The target is the fimbria/pilus outer membrane usher protein of Salmonella enterica.

Target sequence: RLNDTIAIINAPYLEGAAVQGRPYLRTNAKGYAVFEALTPYRQNFISLDVSESESDVALLGNRKVTVPYRGAVVLVDFETETSKPFYFLARRADCEP

Starting nanobody, numbered sequentially: QVQLVESGGGLVQAGGSLRLSCAASGYTSSLVLMGWYRQAPGKERELVAGIIPEDGITYYADSVKGRFTISRDNAKNTVYLQMNSLKPEDTAVYYCAALPRYSGNDLYWGQGTQVTVSS

The predicted pose of the binder on its target:
Amino acid sequence: RLNDTIAIINAPYLEGAAVQGRPYLRTNAKGYAVFEALTPYRQNFISLDVSESESDVALLGNRKVTVPYRGAVVLVDFETETSKPFYFLARRADCEP
Amino acid sequence: QVQLVESGGGLVQAGGSLRLSCAASGYTSSLVLMGWYRQAPGKERELVAGIIPEDGITYYADSVKGRFTISRDNAKNTVYLQMNSLKPEDTAVYYCAALPRYSGNDLYWGQGTQVTVSS
């Protein structure tokens, strides 16, 4: 019924983050997940929970808001960064976003 | 600019099958979604199926689950919609859609292909 209004979650390279606290809905290796339960024409707060993620990618903000129209597909981008320090070796293998 | 060209529409009897194709050209390396929408006369355009090119995640509207399958060519520039067990309610113009990352949620659209399912 309400699955016609969808968020495409992208938290680049953050694997294993749970969407909306749903343990079965987690970002994959590239950081994507699909959330099918947006409420049209209302504020939808979309959150990621990294407490069970084994990824070394840091999540820089764990909550976003969107107000979709019915039937929308909305890209919800979360900001991430690698937390690995690359002192001298960083020049030979640049950290890509 | 991404350009999208659909093909494969037509007239089919209820219970039949059609396969739609959409070829994408131009700056396709930034696509985060490709998919299909449809619009029947007097109705809003609705999402039918989508695929995330980077890792193949798919989504389907409830009305088509189990009957339609979205897939992508290994070349990653063409998507297909296999439509089985077609119903008169599936009659619509089907539009290929693509979402580039840089577009701020603005979809690019093809010109559409008519699918007509007769009873």
């Amino acid at each position: 019924r309400l699955n016609d209004t969808i968020a495409i979650i992208n938290a680049p390279y953050l694997e294993g983050a749970a969407v909306q606290g749903r343990p079965y809905l987690r970002t994959n290796a590239k950081g994507y997940a699909v959330f099918e339960a947006l409420t049209p024409y209302r504020q939808n707060f979309i959150s990621l929970d990294v407490s069970e993620s084994e990824s070394d990618v840091a999540l820089l903000g764990n909550r976003k808001v969107t107000v979709p129209y019915r039937g929308a597909v909305v890209l919800v981008d979360f900001e991430t960064e690698t937390s690995k320090p690359f002192y001298f070796l960083a020049r030979r293998a640049d950290c890509e976003p | 600019q991404v350009q999208l060209v659909e093909s494969g529409g037509g007239l089919v009897q209820a219970g039949g099958s059609l396969r739609l194709s959409c070829a994408a050209s131009g700056y396709t390396s930034s696509l985060v979604l490709m998919g299909w929408y449809r619009q029947a006369p007097g109705k809003e355009r609705e999402l039918v199926a989508g695929i995330i090119p980077e890792d193949g995640i798919t989504y389907y509207a409830d009305s088509v689950k189990g009957r339609f399958t979205i897939s992508r060519d290994n070349a990653k520039n063409t998507v297909y919609l296999q439509m089985n067990s077609l119903k008169p309610e599936d009659t619509a113009v089907y539009y290929c859609a693509a979402l580039p990352r840089y577009s701020g949620n603005d979809l690019y659209w093809g010109q559409g292909t008519q699918v007509t399912v007769s009873s």

All structures and binding outcomes here come from computed models of the complex, not from measurements.

The first mutant carries Leu99Glu in the binder's CDR3, where the leucine only grazes target Leu75. It is predicted to bind more weakly, so the starting design remains the running best. The mutant cannot be placed reliably on the target, perhaps because a charge is costly beside a hydrophobic surface.

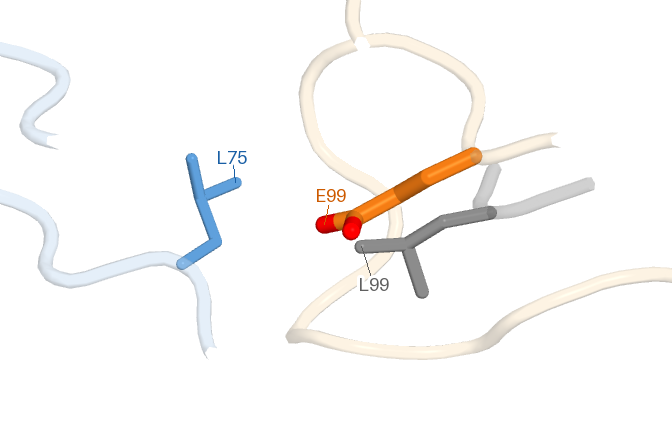
Leu99Glu near target Leu75, with the old side chain gray, the new one orange and the target blue. Dashes in these pictures mark polar contacts in a single prediction; the text goes by what most predictions agree on, which may be fewer bonds.

Asp55Val replaces a CDR2 aspartate that hydrogen-bonds to target Asn28. Computed binding goes up, and this becomes the running best. The valine rests against target Lys30 and Tyr32, which suggests that nonpolar contact with the lysine's stem and the aromatic ring is worth more than the lost hydrogen bond.

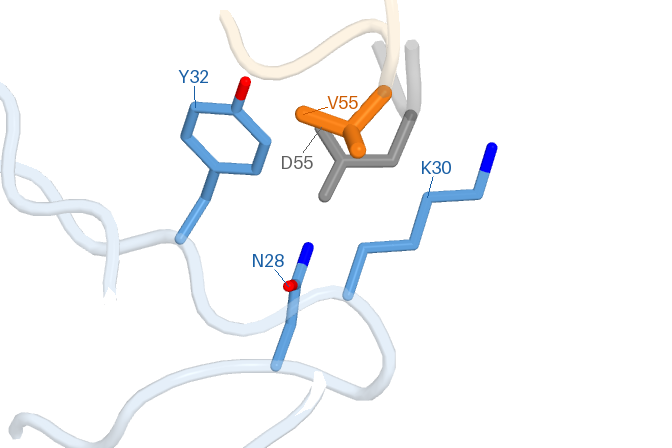
Asp55Val with target Asn28, Lys30 and Tyr32.

Also in CDR2, Ile52Pro changes a side chain lying against target Ile8 and Tyr32. This is predicted to destabilize the complex greatly and is dropped. No dependable pose emerges. Proline has less reach and restricts the backbone, and either could disturb the fit.

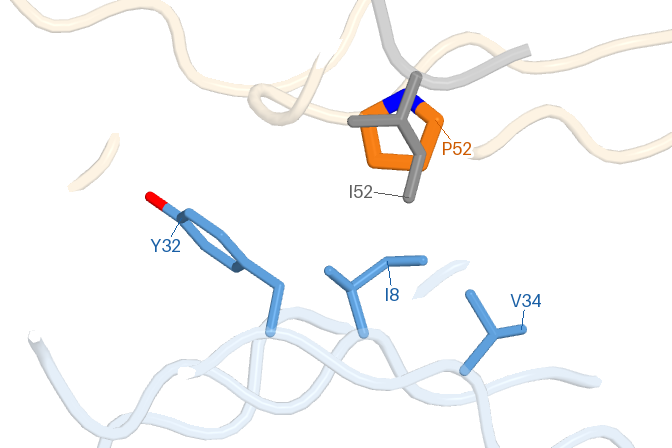
Ile52Pro with target Ile8, Tyr32 and Val34.

In CDR1, Val32Tyr replaces a valine touching target Leu75. Computed binding goes down sharply, so the valine stays. The mutant's position on the target is uncertain, but a plausible explanation is that the ring needs more room than this spot offers.

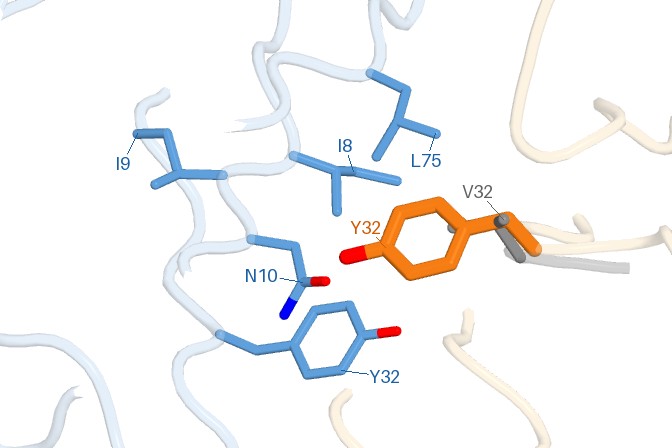
Val32Tyr laid onto the earlier pose, near target Ile8, Tyr32 and Leu75.

Tyr59Glu replaces a CDR2 tyrosine that hydrogen-bonds to the backbone of target Asn3 and leans on target Ile6 and Glu36. The mutant is predicted to bind far more weakly and is set aside. Its contacts cannot be assigned with confidence. Losing the ring probably matters, and repulsion from target Glu36 may add to the cost.

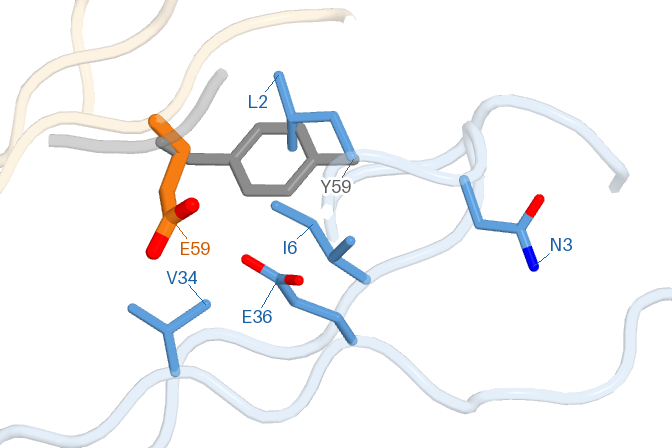
Tyr59Glu with target Asn3, Ile6 and Glu36.

Glu54Leu alters a CDR2 glutamate that lies against target Lys30 and Tyr32, forming a salt bridge to the first and a hydrogen bond to the second. Computed binding goes down, and the glutamate is kept. Leucine still touches both residues but makes neither polar bond, which likely explains the loss. Binder Tyr59 also trades its contact with target Glu36 for one with Val73.

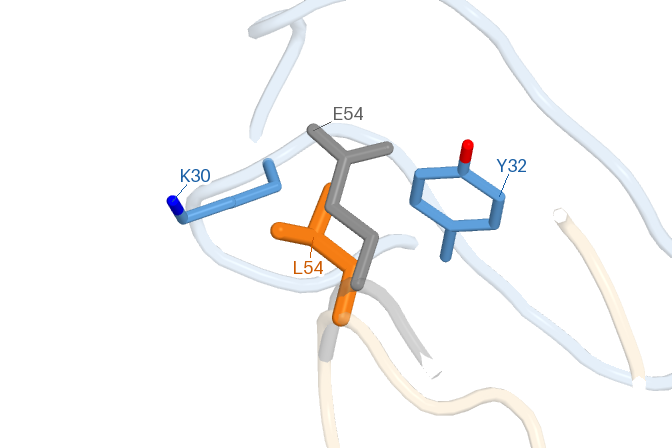
Glu54Leu with target Lys30 and Tyr32.

In CDR3, Asn105Met replaces an asparagine that contacts target Val74. The mutant is predicted to bind far more tightly and becomes the running best. Methionine keeps that contact, reaches target Pro68 and Tyr69, and forms a backbone hydrogen bond with Tyr69. Binder Leu99 now meets target Val73 while binder Leu33 leaves it, and binder Gly104 hydrogen-bonds to target Leu75, backbone to backbone. The longer, nonpolar side chain seems to fill a hydrophobic patch and settle CDR3 against the target strand.

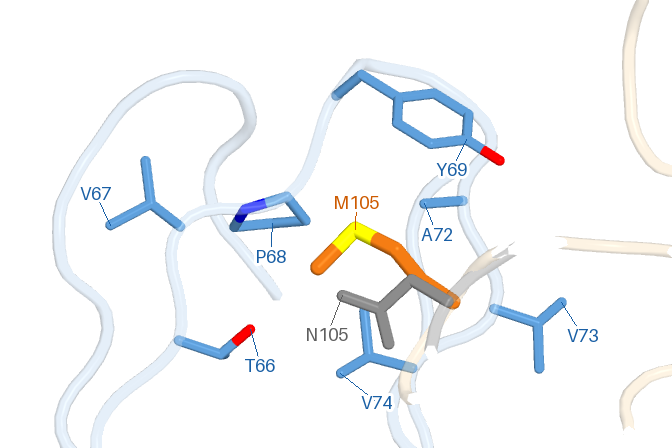
Asn105Met with target Pro68, Tyr69 and Val74.

Glu54Arg reverses the charge of the glutamate bonded to target Lys30 and Tyr32. It is predicted to destabilize the complex severely, leaving the running best unchanged. There is no trustworthy pose to inspect, but a positive charge facing the lysine would presumably turn attraction into repulsion.

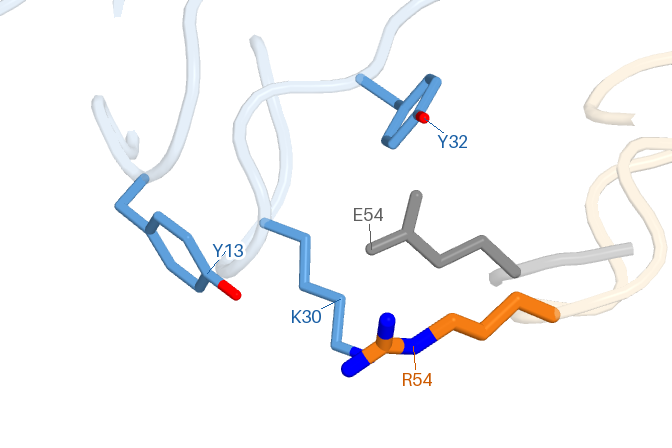
Glu54Arg laid onto the earlier pose, near target Tyr13, Lys30 and Tyr32.

Ile52Val trims one carbon from the residue against target Ile8 and Tyr32. Computed binding goes down steeply, and isoleucine stays. Valine touches the same partners, but elsewhere binder Val32 loses target Ile8, binder Leu33 displaces Leu99 on target Val73, and binder Gly104 loses its bond to target Leu75. A small packing change may spread across the interface, though the local contacts do not explain so large a drop.

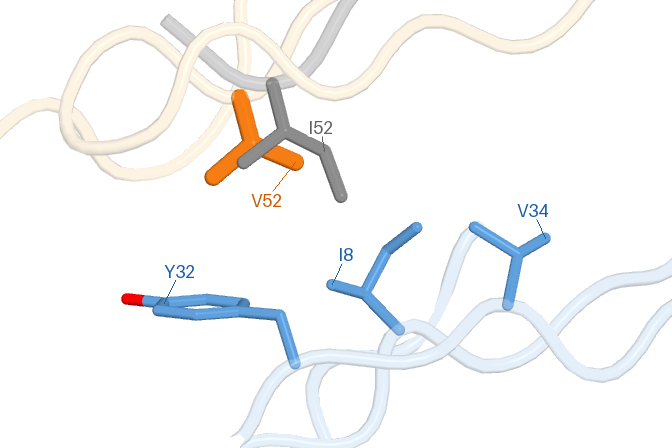
Ile52Val with target Ile8, Tyr32 and Val34.

Tyr59Gly removes the side chain that spans target Asn3, Ile6 and Glu36. This mutant is predicted to bind much more weakly and is discarded. Its placement is unresolved. Glycine offers nothing in place of the ring and may also loosen the backbone.

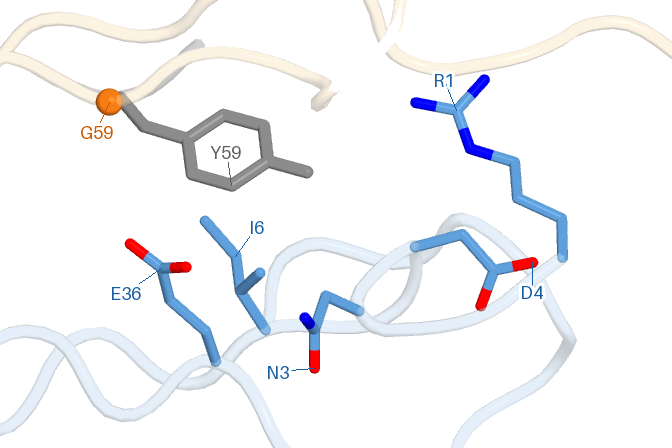
Tyr59Gly laid onto the earlier pose, near target Asn3, Ile6 and Glu36.

Glu54Asp shortens the acid facing target Lys30 and Tyr32. Computed binding goes down by a wide margin, so glutamate remains. Aspartate keeps the salt bridge and adds a backbone hydrogen bond with Lys30, but loses the packing against both residues and the hydrogen bond to Tyr32. Length apparently matters here as well as charge.

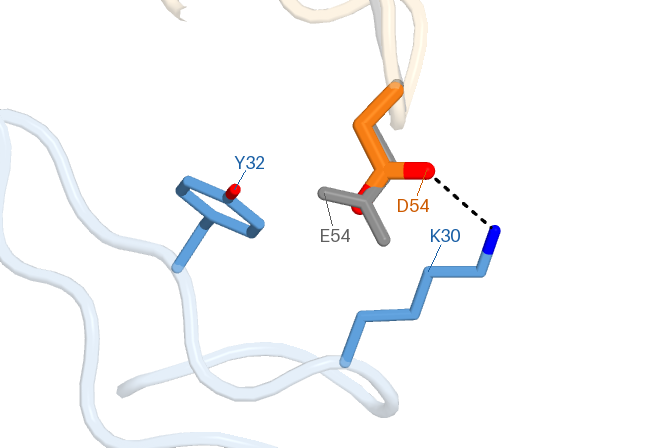
Glu54Asp with target Lys30 and Tyr32.

Arg101Tyr replaces a CDR3 arginine that hydrogen-bonds to target Asn10 and Tyr32, lies along target Leu75 and forms a salt bridge with target Asp77. It is predicted to destabilize the complex greatly and is not kept. No clear binding arrangement results. Tyrosine lacks the positive charge and probably cannot reproduce that polar network.

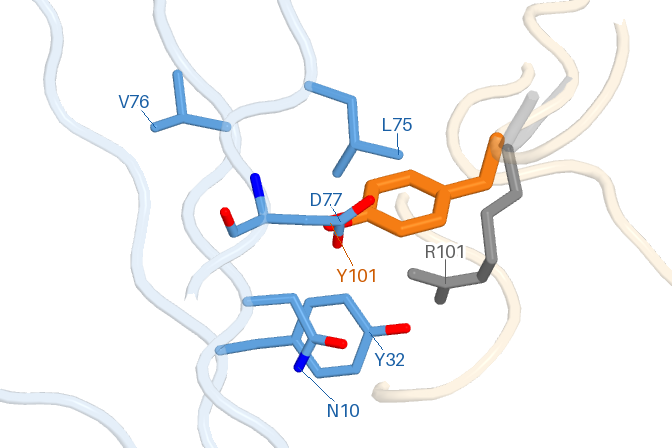
Arg101Tyr laid onto the earlier pose, near target Asn10, Tyr32, Leu75 and Asp77.

Tyr59Gln puts a neutral amide where tyrosine meets target Asn3, Ile6 and Glu36. Computed binding goes down heavily, and the running best stands. The pose is uncertain, but since glutamine can donate hydrogen bonds, that ability alone seems insufficient here.

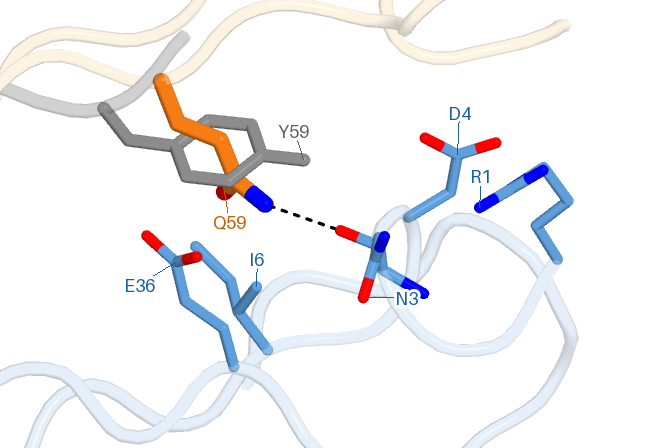
Tyr59Gln with target Asn3, Ile6 and Glu36.

Tyr59Arg swaps the same tyrosine for a positive side chain near target Glu36. The mutant is predicted to bind far more weakly, so tyrosine is retained. It too lacks a reliable pose. With acidic, neutral and basic replacements all faring poorly, the missing tyrosine ring is the likeliest common cause.

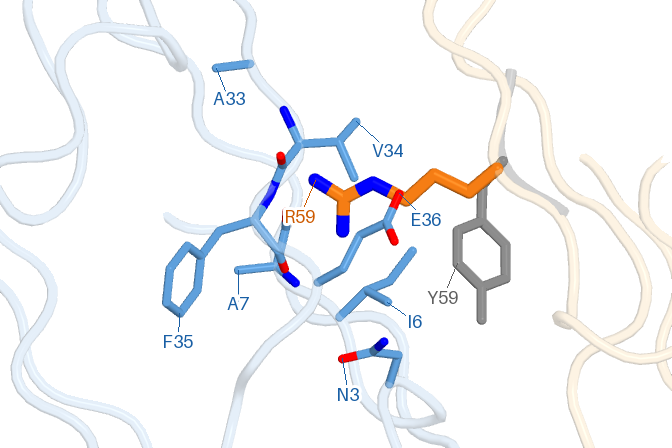
Tyr59Arg with target Asn3, Ile6, Val34 and Glu36.

In CDR1, Leu33Phe replaces a leucine that now touches target Ile8. This is predicted to stabilize the complex and joins the running best. Phenylalanine contacts both Ile8 and Val73 of the target, while binder Val32 loses its contact with Ile8. The broader ring appears to bridge these hydrophobic residues better than leucine does.

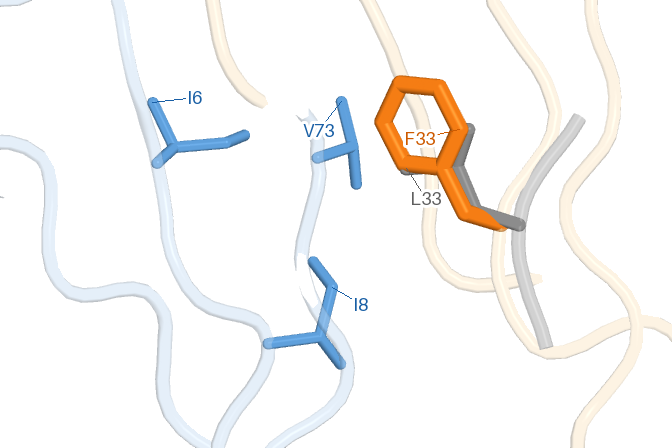
Leu33Phe with target Ile6, Ile8 and Val73.

Ile52Tyr enlarges the side chain against target Ile8 and Tyr32. Computed binding goes down sharply, and the replacement is dropped. The tyrosine contacts target Ile6, Ile8 and Val34, and the nanobody shifts. Binder Val32 moves from target Leu75 to Ile8, and framework Leu47 loses target Ile6 and Val73. Binder Glu54 gains a backbone hydrogen bond with target Asn28, and binder Val55 reaches target Ala33. The extra bulk likely forces a poorer overall fit.

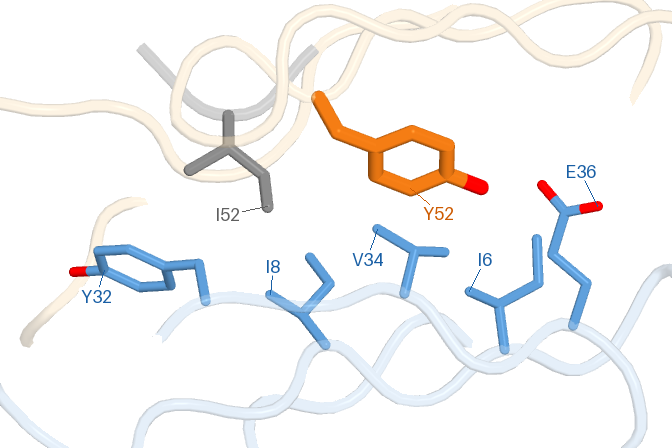
Ile52Tyr with target Ile6, Ile8, Tyr32 and Val34.

The best design overall carries Asp55Val, Asn105Met and Leu33Phe. It has a confidently modelled interface and is predicted to bind far more tightly than the starting nanobody.

Final sequence: QVQLVESGGGLVQAGGSLRLSCAASGYTSSLVFMGWYRQAPGKERELVAGIIPEVGITYYADSVKGRFTISRDNAKNTVYLQMNSLKPEDTAVYYCAALPRYSGMDLYWGQGTQVTVSS

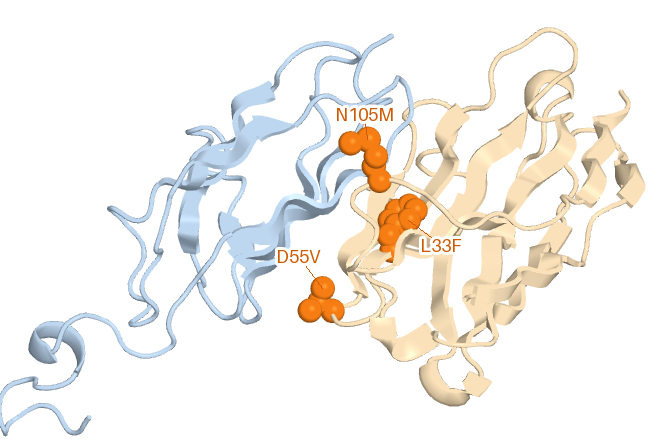
The final complex, with the target pale blue, the binder pale orange and the changed side chains as orange spheres.

For this target, the predictions favor well-fitted nonpolar side chains alongside precise polar ones. The nonpolar choices are methionine at binder position 105 against target Pro68, Tyr69, Ala72 and Val74, phenylalanine at 33 across target Ile8 and Val73, and valine at 55 against target Lys30 and Tyr32. The predictions also favor keeping binder Glu54 for its charge and reach, Arg101 for its network around target Asp77, and Tyr59 for its ring and its bond to the target backbone.

They argue against adding hydrophobic bulk indiscriminately. Binder position 52 prefers isoleucine to the smaller and larger residues tried, and position 32 prefers valine to tyrosine. Also disfavored are an acid at 99, a shorter, neutral or positive side chain at 54, and giving up the tyrosine at 59 or the arginine at 101.